Student: How does a binder grip a surface crowded with arginine and lysine, yet broken by exposed hydrophobic side chains? That is the problem posed by this site on the ribonuclease P protein component from a Flavobacteriales bacterium.

The target is: MATFRKHEHLCRRLLIQEVFTTGRAVHDHPFKLVGKKLALPTVAPAQVAFSVPKRGMKRAVDRNRIKRLMREAYRQNKPNLYERLGTEGLQYAWLLIYQGKAGITYSEVEQKISRSLDRWMKEHG

The starting minibinder, of 77 residues, is: DLEEEALERVKKLFKEKVEEEGISADDDENYADSFADLIIDLLDGMNEEEKKVYIEVLNKIFDKYEENGYKYEGLDF

The predicted pose of the binder on its target:
Amino acid sequence: MATFRKHEHLCRRLLIQEVFTTGRAVHDHPFKLVGKKLALPTVAPAQVAFSVPKRGMKRAVDRNRIKRLMREAYRQNKPNLYERLGTEGLQYAWLLIYQGKAGITYSEVEQKISRSLDRWMKEHG
Amino acid sequence: DLEEEALERVKKLFKEKVEEEGISADDDENYADSFADLIIDLLDGMNEEEKKVYIEVLNKIFDKYEENGYKYEGLDF
């Protein structure tokens, strides 16, 4: 069963800032995936944070639903993703940003996240 | 003045985020995505000069928040 544990969650504010401001982006509306190869404070090969900014979605219940869908989609993609990660000395950090409307389906979330991660690895991995 | 604008906007968004969801210690998984939301709500769409100023202000606010024991009450910017 795919998991998502604390050491795989991008929690450090300054790391989040660094990824957002200096990372490389892949755009696949309604998703933006920003990522960077860097040293992480854990042994996890990658860390990710899931963002649904309030600017685009005012209701917390809607934002939390989308975050749950994103987390589940990432969890399901993770075994495949981990097989593709580099074996060099650096790890990966990502921000997965949703900029769409509240009505997105899980199928759409899963498809777009899978494609975004694949593209990011091909273009910047 | 860009710095004065940044202070007012960062204070507003920070207060809103703390009141709605809470913000705690930097390595607290429960607030990780809230940090990401705050940073993105604040910075997305800005040019590099604006980002630099807003980040400096945000970092100062967080430093004071941490010094205040992660409590918004009594915090002076």

Tutor: Every structure and binding outcome here is computed, with nothing measured experimentally. Each step mutates the baseline, the best binder so far. Mutated residues are the binder's, and the partners they touch are the target's.

Student: Ile39 rests on Ile16, Gln17 and Phe20, Leu58 grazes Gln17, and Asn59 hydrogen-bonds to Arg13 and Gln17. Does changing isoleucine 39 to glutamine, leucine 58 to alanine and asparagine 59 to isoleucine make the binder stick better?

Tutor: No, predicted binding is far worse, and no reliable pose emerges. A polar glutamine may suit that hydrophobic patch poorly, though any of the three could contribute.

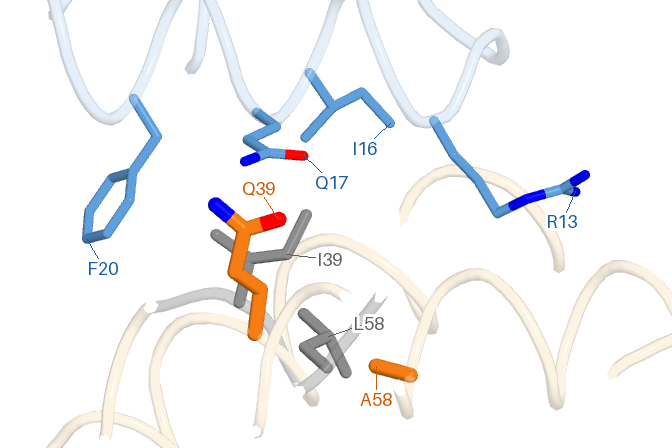
Isoleucine 39 to glutamine and leucine 58 to alanine near Ile16, Gln17 and Phe20, with old side chains gray, new ones orange and target residues blue. Each close-up shows one of several predicted models, with close polar atoms joined by dashes; the text goes by what most predictions agree on, which may be fewer bonds.

Student: Ala36 grazes Ile16, Ala49, Ser51 and Leu95, while Asp44 touches Phe20 and Arg55 and pairs with Lys32. Does changing alanine 36, isoleucine 39 and aspartate 44 all to tyrosine at least match the baseline?

Tutor: No, it is predicted to fall far short. Tyr36 reaches Phe50 and Ile97, but Tyr39 loses Ile16 and Tyr44 keeps only Arg55. Three large rings may crowd the interface.

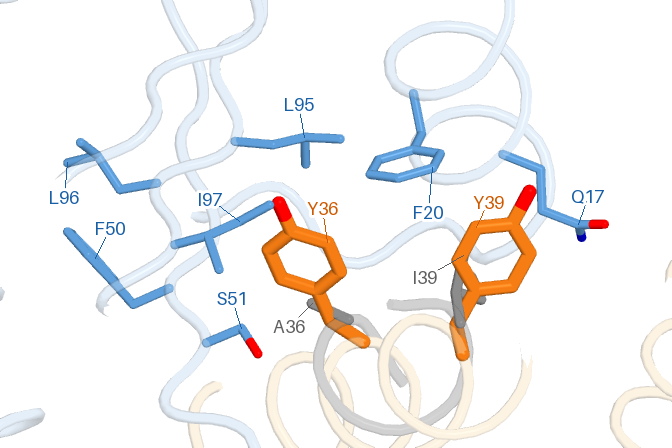
Alanine 36 and isoleucine 39 to tyrosine, near Phe20, Phe50 and Ile97.

Student: Asp41 lies against Pro53 and hydrogen-bonds to the backbone of Lys54 and Arg55. What follows from aspartate 41 to lysine with aspartate 44 to threonine?

Tutor: Decline, predicted to be large. Lys41 only brushes Lys54, and Thr44 only brushes Phe20. The lost hydrogen bonds and added positive charge probably both hurt.

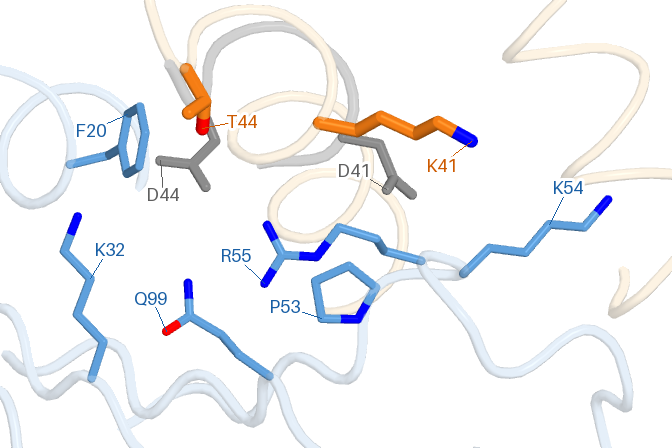
Aspartate 41 to lysine and aspartate 44 to threonine, near Lys32, Lys54 and Arg55.

Student: Asp33 bonds to His9, Arg71 and the Phe50 backbone, and Asp37 to Ser51, Lys67 and the Val52 backbone. Do aspartate 33 to valine, aspartate 37 to glutamine and aspartate 41 to lysine help?

Tutor: No, modelled binding is far worse, with no dependable placement. This row of carboxylates probably anchors the binder's second helix.

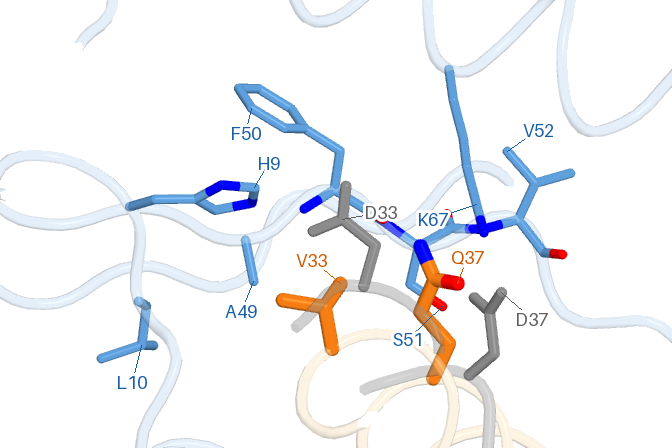
Aspartate 33 to valine and aspartate 37 to glutamine, overlaid on the earlier pose near Phe50, Ser51 and Lys67.

Student: Glu20 pairs with Lys54 and Arg63, Phe35 grazes Cys11, Arg13 and Ile16, and Ile40 sits against Phe20, Pro53 and Ile97. Do glutamate 20 to alanine, phenylalanine 35 to valine and isoleucine 40 to lysine keep up with the baseline?

Tutor: No, the prediction falls far short and leaves the pose uncertain. Burying lysine among hydrophobic residues is one plausible cost, and losing salt bridges is another.

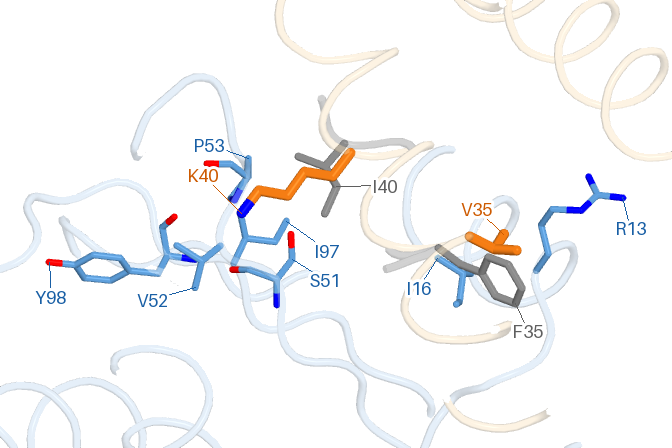
Isoleucine 40 to lysine and phenylalanine 35 to valine, overlaid on the earlier pose near Ile16, Pro53 and Ile97.

Student: Arg9 sits near the like-charged Arg55. What is the effect of arginine 9 to valine with aspartate 44 to methionine?

Tutor: Essentially none is predicted. Val9 makes no lasting contact, and Met44 skims Arg55 and Gln99. The salt bridge to Lys32 therefore looks dispensable. The starting design remains the baseline.

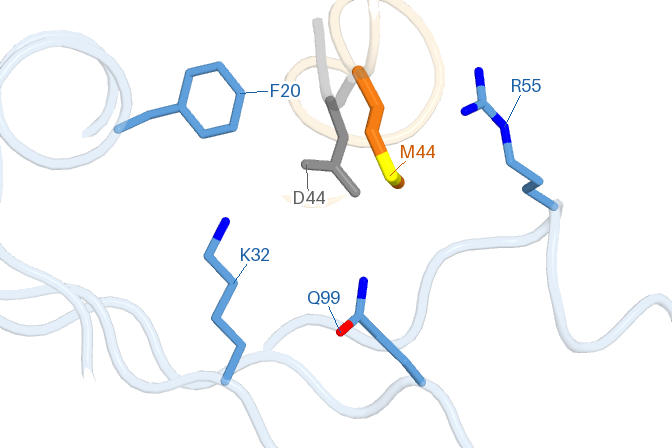
Aspartate 44 to methionine, near Lys32, Arg55 and Gln99.

Student: Asp28 has no steady partner, and Ile39 still covers Ile16, Gln17 and Phe20. Do aspartate 28 to isoleucine and isoleucine 39 to methionine tighten binding?

Tutor: Yes, predicted binding improves, and both mutations enter the baseline. Ile28 meets Cys11, while Met39 keeps Gln17 and Phe20. The added hydrophobic contact or methionine's flexibility could be responsible.

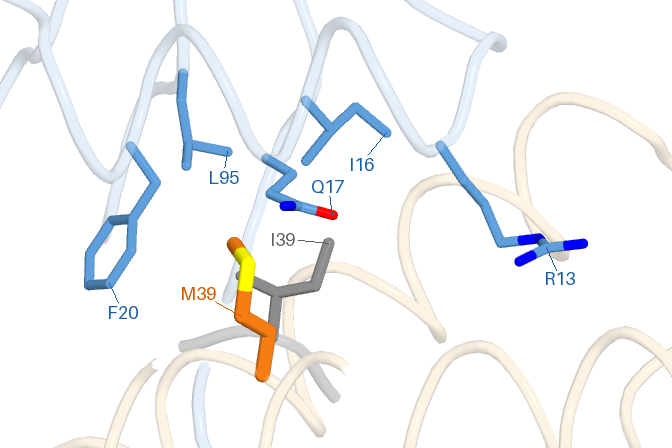
Isoleucine 39 to methionine, near Ile16, Gln17 and Phe20.

Student: Glu20 bridges Lys54 and Arg63, and Ala36 just reaches Ile16, Ser51 and Leu95. Does glutamate 20 to aspartate with alanine 36 to tryptophan clear the new bar?

Tutor: No, it falls far below in the prediction. Asp20 loses Arg63, while Trp36 spreads onto Phe20, Phe50 and Ile97. Both variants with a large ring at 36 fare badly, suggesting limited room, though neither isolates it.

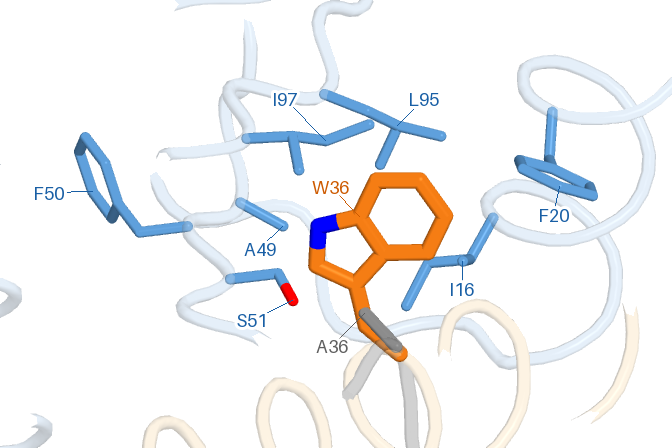
Alanine 36 to tryptophan, near Ile16, Phe20, Phe50 and Ile97.

Student: Asp33 holds His9, Phe50 and Arg71, and Asp63 pairs with Arg13. Briefly, what change comes from aspartate 33 to glutamate with aspartate 63 to tryptophan?

Tutor: Practically none in computed binding, so neither is kept. Glu33 loses His9 but retains Phe50 and Arg71 and pairs with Lys67, while Trp63 merely brushes Arg13. Charge may matter more than length at 33.

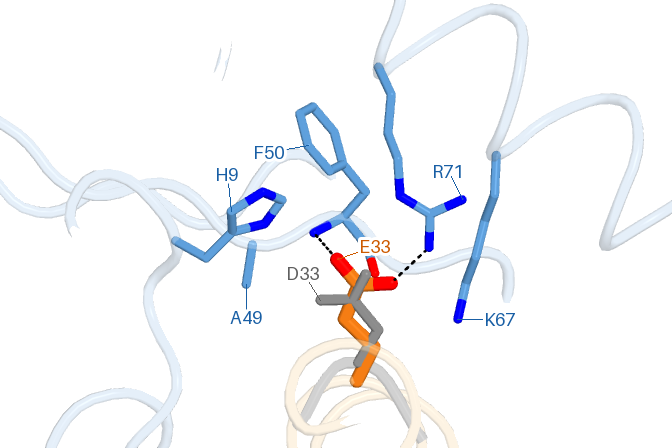
Aspartate 33 to glutamate, near Phe50, Lys67 and Arg71.

Student: Asp37 bonds to Ser51, Val52 and Lys67, Ile40 meets Phe20, Pro53 and Ile97, and Ile55 touches Gln17. Do aspartate 37 to serine, isoleucine 40 to tryptophan and isoleucine 55 to threonine strengthen the grip?

Tutor: No, expected binding is much worse. Ser37 keeps the hydrogen bonds without the salt bridge, Trp40 extends to Lys32 and Val34, and Thr55 stays on Gln17. Lost charge or excess bulk may be to blame.

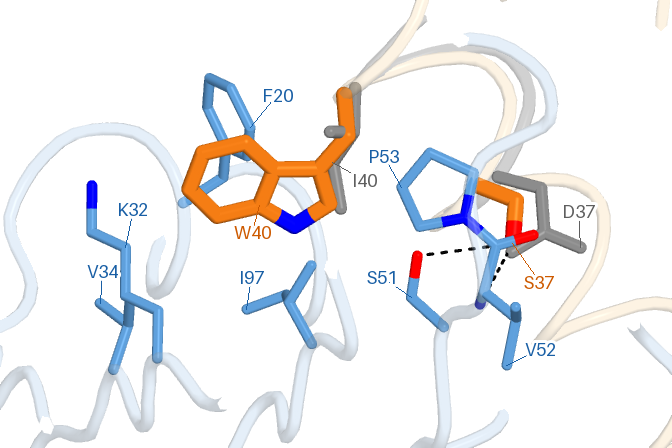
Isoleucine 40 to tryptophan and aspartate 37 to serine, near Phe20, Lys32 and Ser51.

Student: Phe35 now leans on Arg13 and Ile16, and Asp33 still pairs with Arg71. Is aspartate 33 to isoleucine with phenylalanine 35 to glutamate as good as the baseline?

Tutor: No, it is predicted to be far weaker, without a trustworthy pose. Net charge is unchanged, which suggests that the placement of acidic and hydrophobic groups matters.

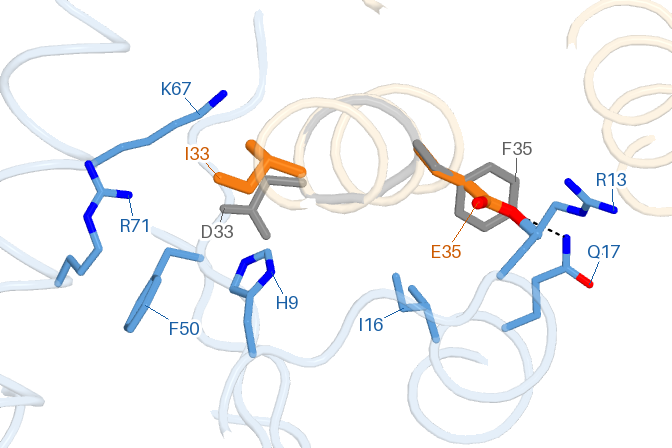
Aspartate 33 to isoleucine and phenylalanine 35 to glutamate, near Arg13, Ile16 and Arg71.

Student: Glu21 touches Ala60 and pairs with Arg63, and Ala32 touches Cys11. What is the effect of glutamate 21 to serine with alanine 32 to leucine?

Tutor: Negligible, as modelled, so the baseline stands. Ser21 lets go of the target and Leu32 meets Arg12 and Ile16, while binder Ile28 loses Cys11. Gains and losses may cancel.

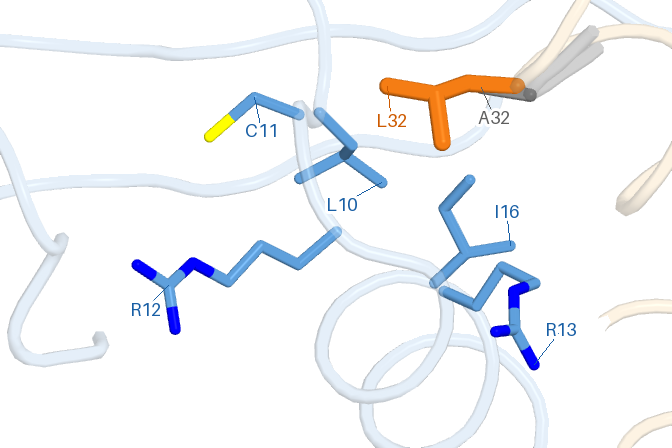
Alanine 32 to leucine, near Cys11, Arg12 and Ile16.

Student: Asn30 grazes Arg71, and Asn59 hydrogen-bonds to Arg13 and Gln17. Do asparagine 30 to glutamine and asparagine 59 to serine improve binding?

Tutor: No, predicted binding stays roughly where it is, and neither carries forward. Gln30 has no stable partner and Ser59 only skims Arg13 and Gln17, so those hydrogen bonds seem to contribute little.

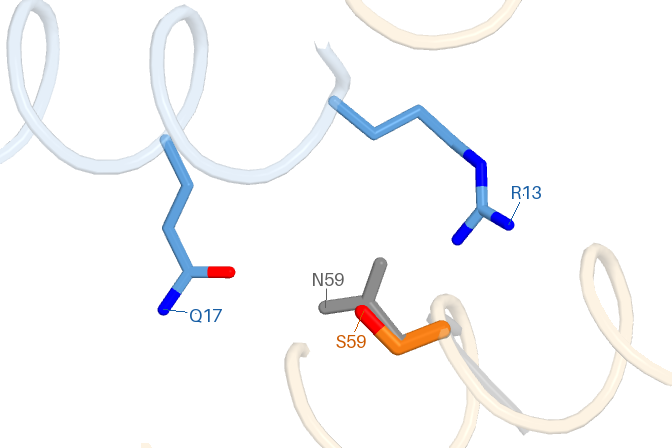
Asparagine 59 to serine, near Arg13 and Gln17.

Student: With Ala32 on Cys11 and Phe35 on Arg13 and Ile16, does alanine 32 to isoleucine with phenylalanine 35 to tyrosine meet the bar?

Tutor: Yes, it is predicted to surpass it, and becomes the baseline. Ile32 lies against Arg12, Arg13 and Ile16, Tyr35 against Arg13, and binder Ile28 shifts to His9 and Arg12. Arginine's hydrocarbon stem may offer useful packing, though the credit cannot be divided between the mutations.

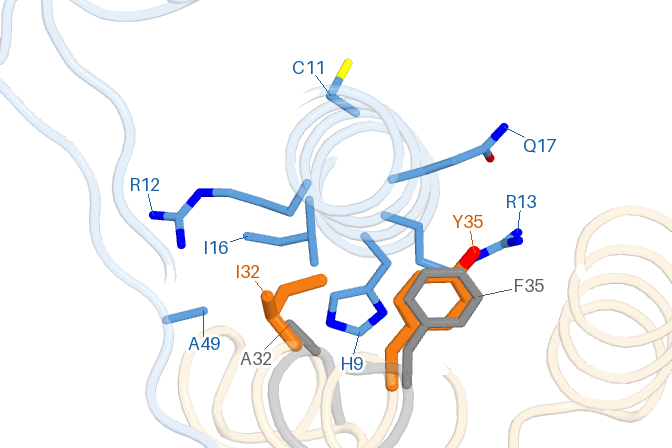
Alanine 32 to isoleucine and phenylalanine 35 to tyrosine, near Arg12, Arg13 and Ile16.

Student: Ile40 now touches Phe20, Pro53, Leu95 and Ile97, Lys51 has no steady partner, and Ile55 meets Gln17. What verdict describes isoleucine 40 to valine, lysine 51 to phenylalanine and isoleucine 55 to leucine?

Tutor: Improvement, by prediction, and all three are kept. Phe51 settles on Phe20 and Thr21, Val40 gives up only Leu95, and Leu55 retains Gln17. Wider coverage of the hydrophobic patch is a plausible reason.

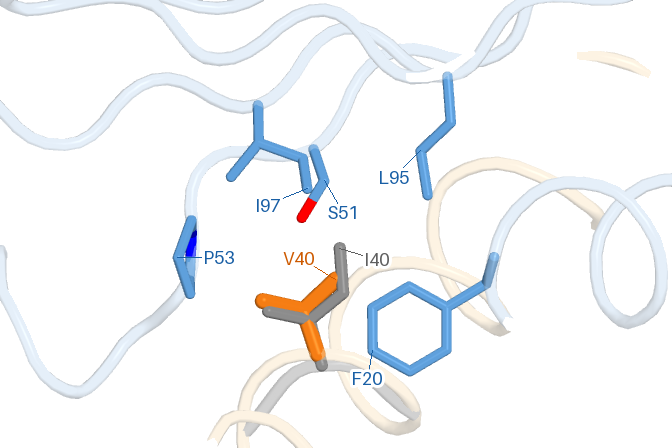
Isoleucine 40 to valine, near Phe20, Pro53 and Ile97.

Student: Glu21 contacts Ala60 and Arg63, and Met39 covers Ile16, Gln17 and Phe20. Do glutamate 21 to leucine and methionine 39 to glutamate make the binder stick better?

Tutor: No, computed binding is far worse, with no convincing pose, so both are dropped. Since the Ser21 variant tolerates losing that acid, a charge on the hydrophobic patch is the likelier cause.

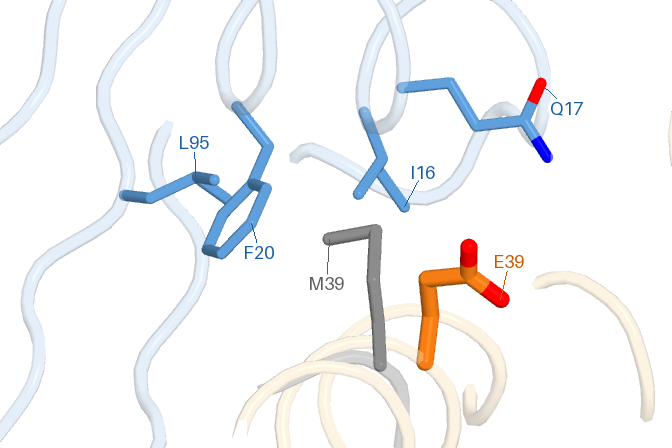
Methionine 39 to glutamate, near Ile16, Gln17 and Phe20.

Student: Which design comes out best, and what does this target want?

Tutor: The best carries Ile28, Ile32, Tyr35, Met39, Val40, Phe51 and Leu55. It is predicted to bind far better than the start, with a confidently modelled interface.

Its sequence is: DLEEEALERVKKLFKEKVEEEGISADDIENYIDSYADLMVDLLDGMNEEEFKVYLEVLNKIFDKYEENGYKYEGLDF

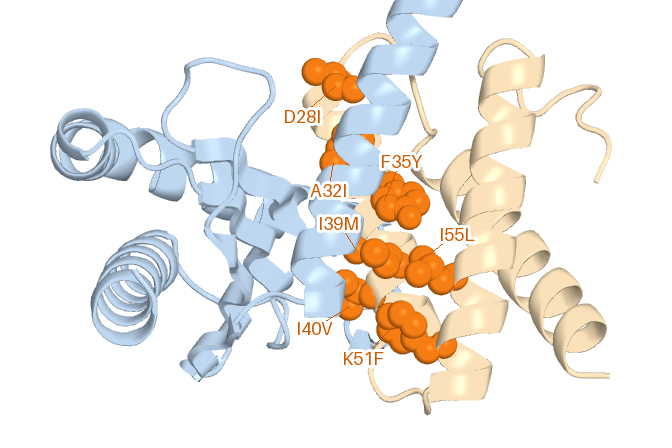
The final complex, with the target pale blue, the binder pale orange and side chains that differ from the start as orange spheres.

Tutor: The predictions favor a binder helix with an acidic stripe beside a hydrophobic one. Acids at 33, 37 and 41 hydrogen-bond to the target's backbone among its basic residues, with glutamate tolerated at 33. From the first helix, Glu20 adds salt bridges to Lys54 and Arg63.

They also favor aliphatic side chains at 28 and 32 and an aromatic one at 35, along the target's stretch from His9 to Ile16. Moderately sized hydrophobic residues at 39 and 40, with phenylalanine at 51, surround the target's Phe20. Binder positions 44, 59 and 63 appear more forgiving.

The predictions argue against stripping the acidic stripe, putting polar or charged groups at 39 or 40, and forcing large rings into 36, 39 or 40, even when these add contacts. Because every step combines mutations, each of these preferences remains an inference.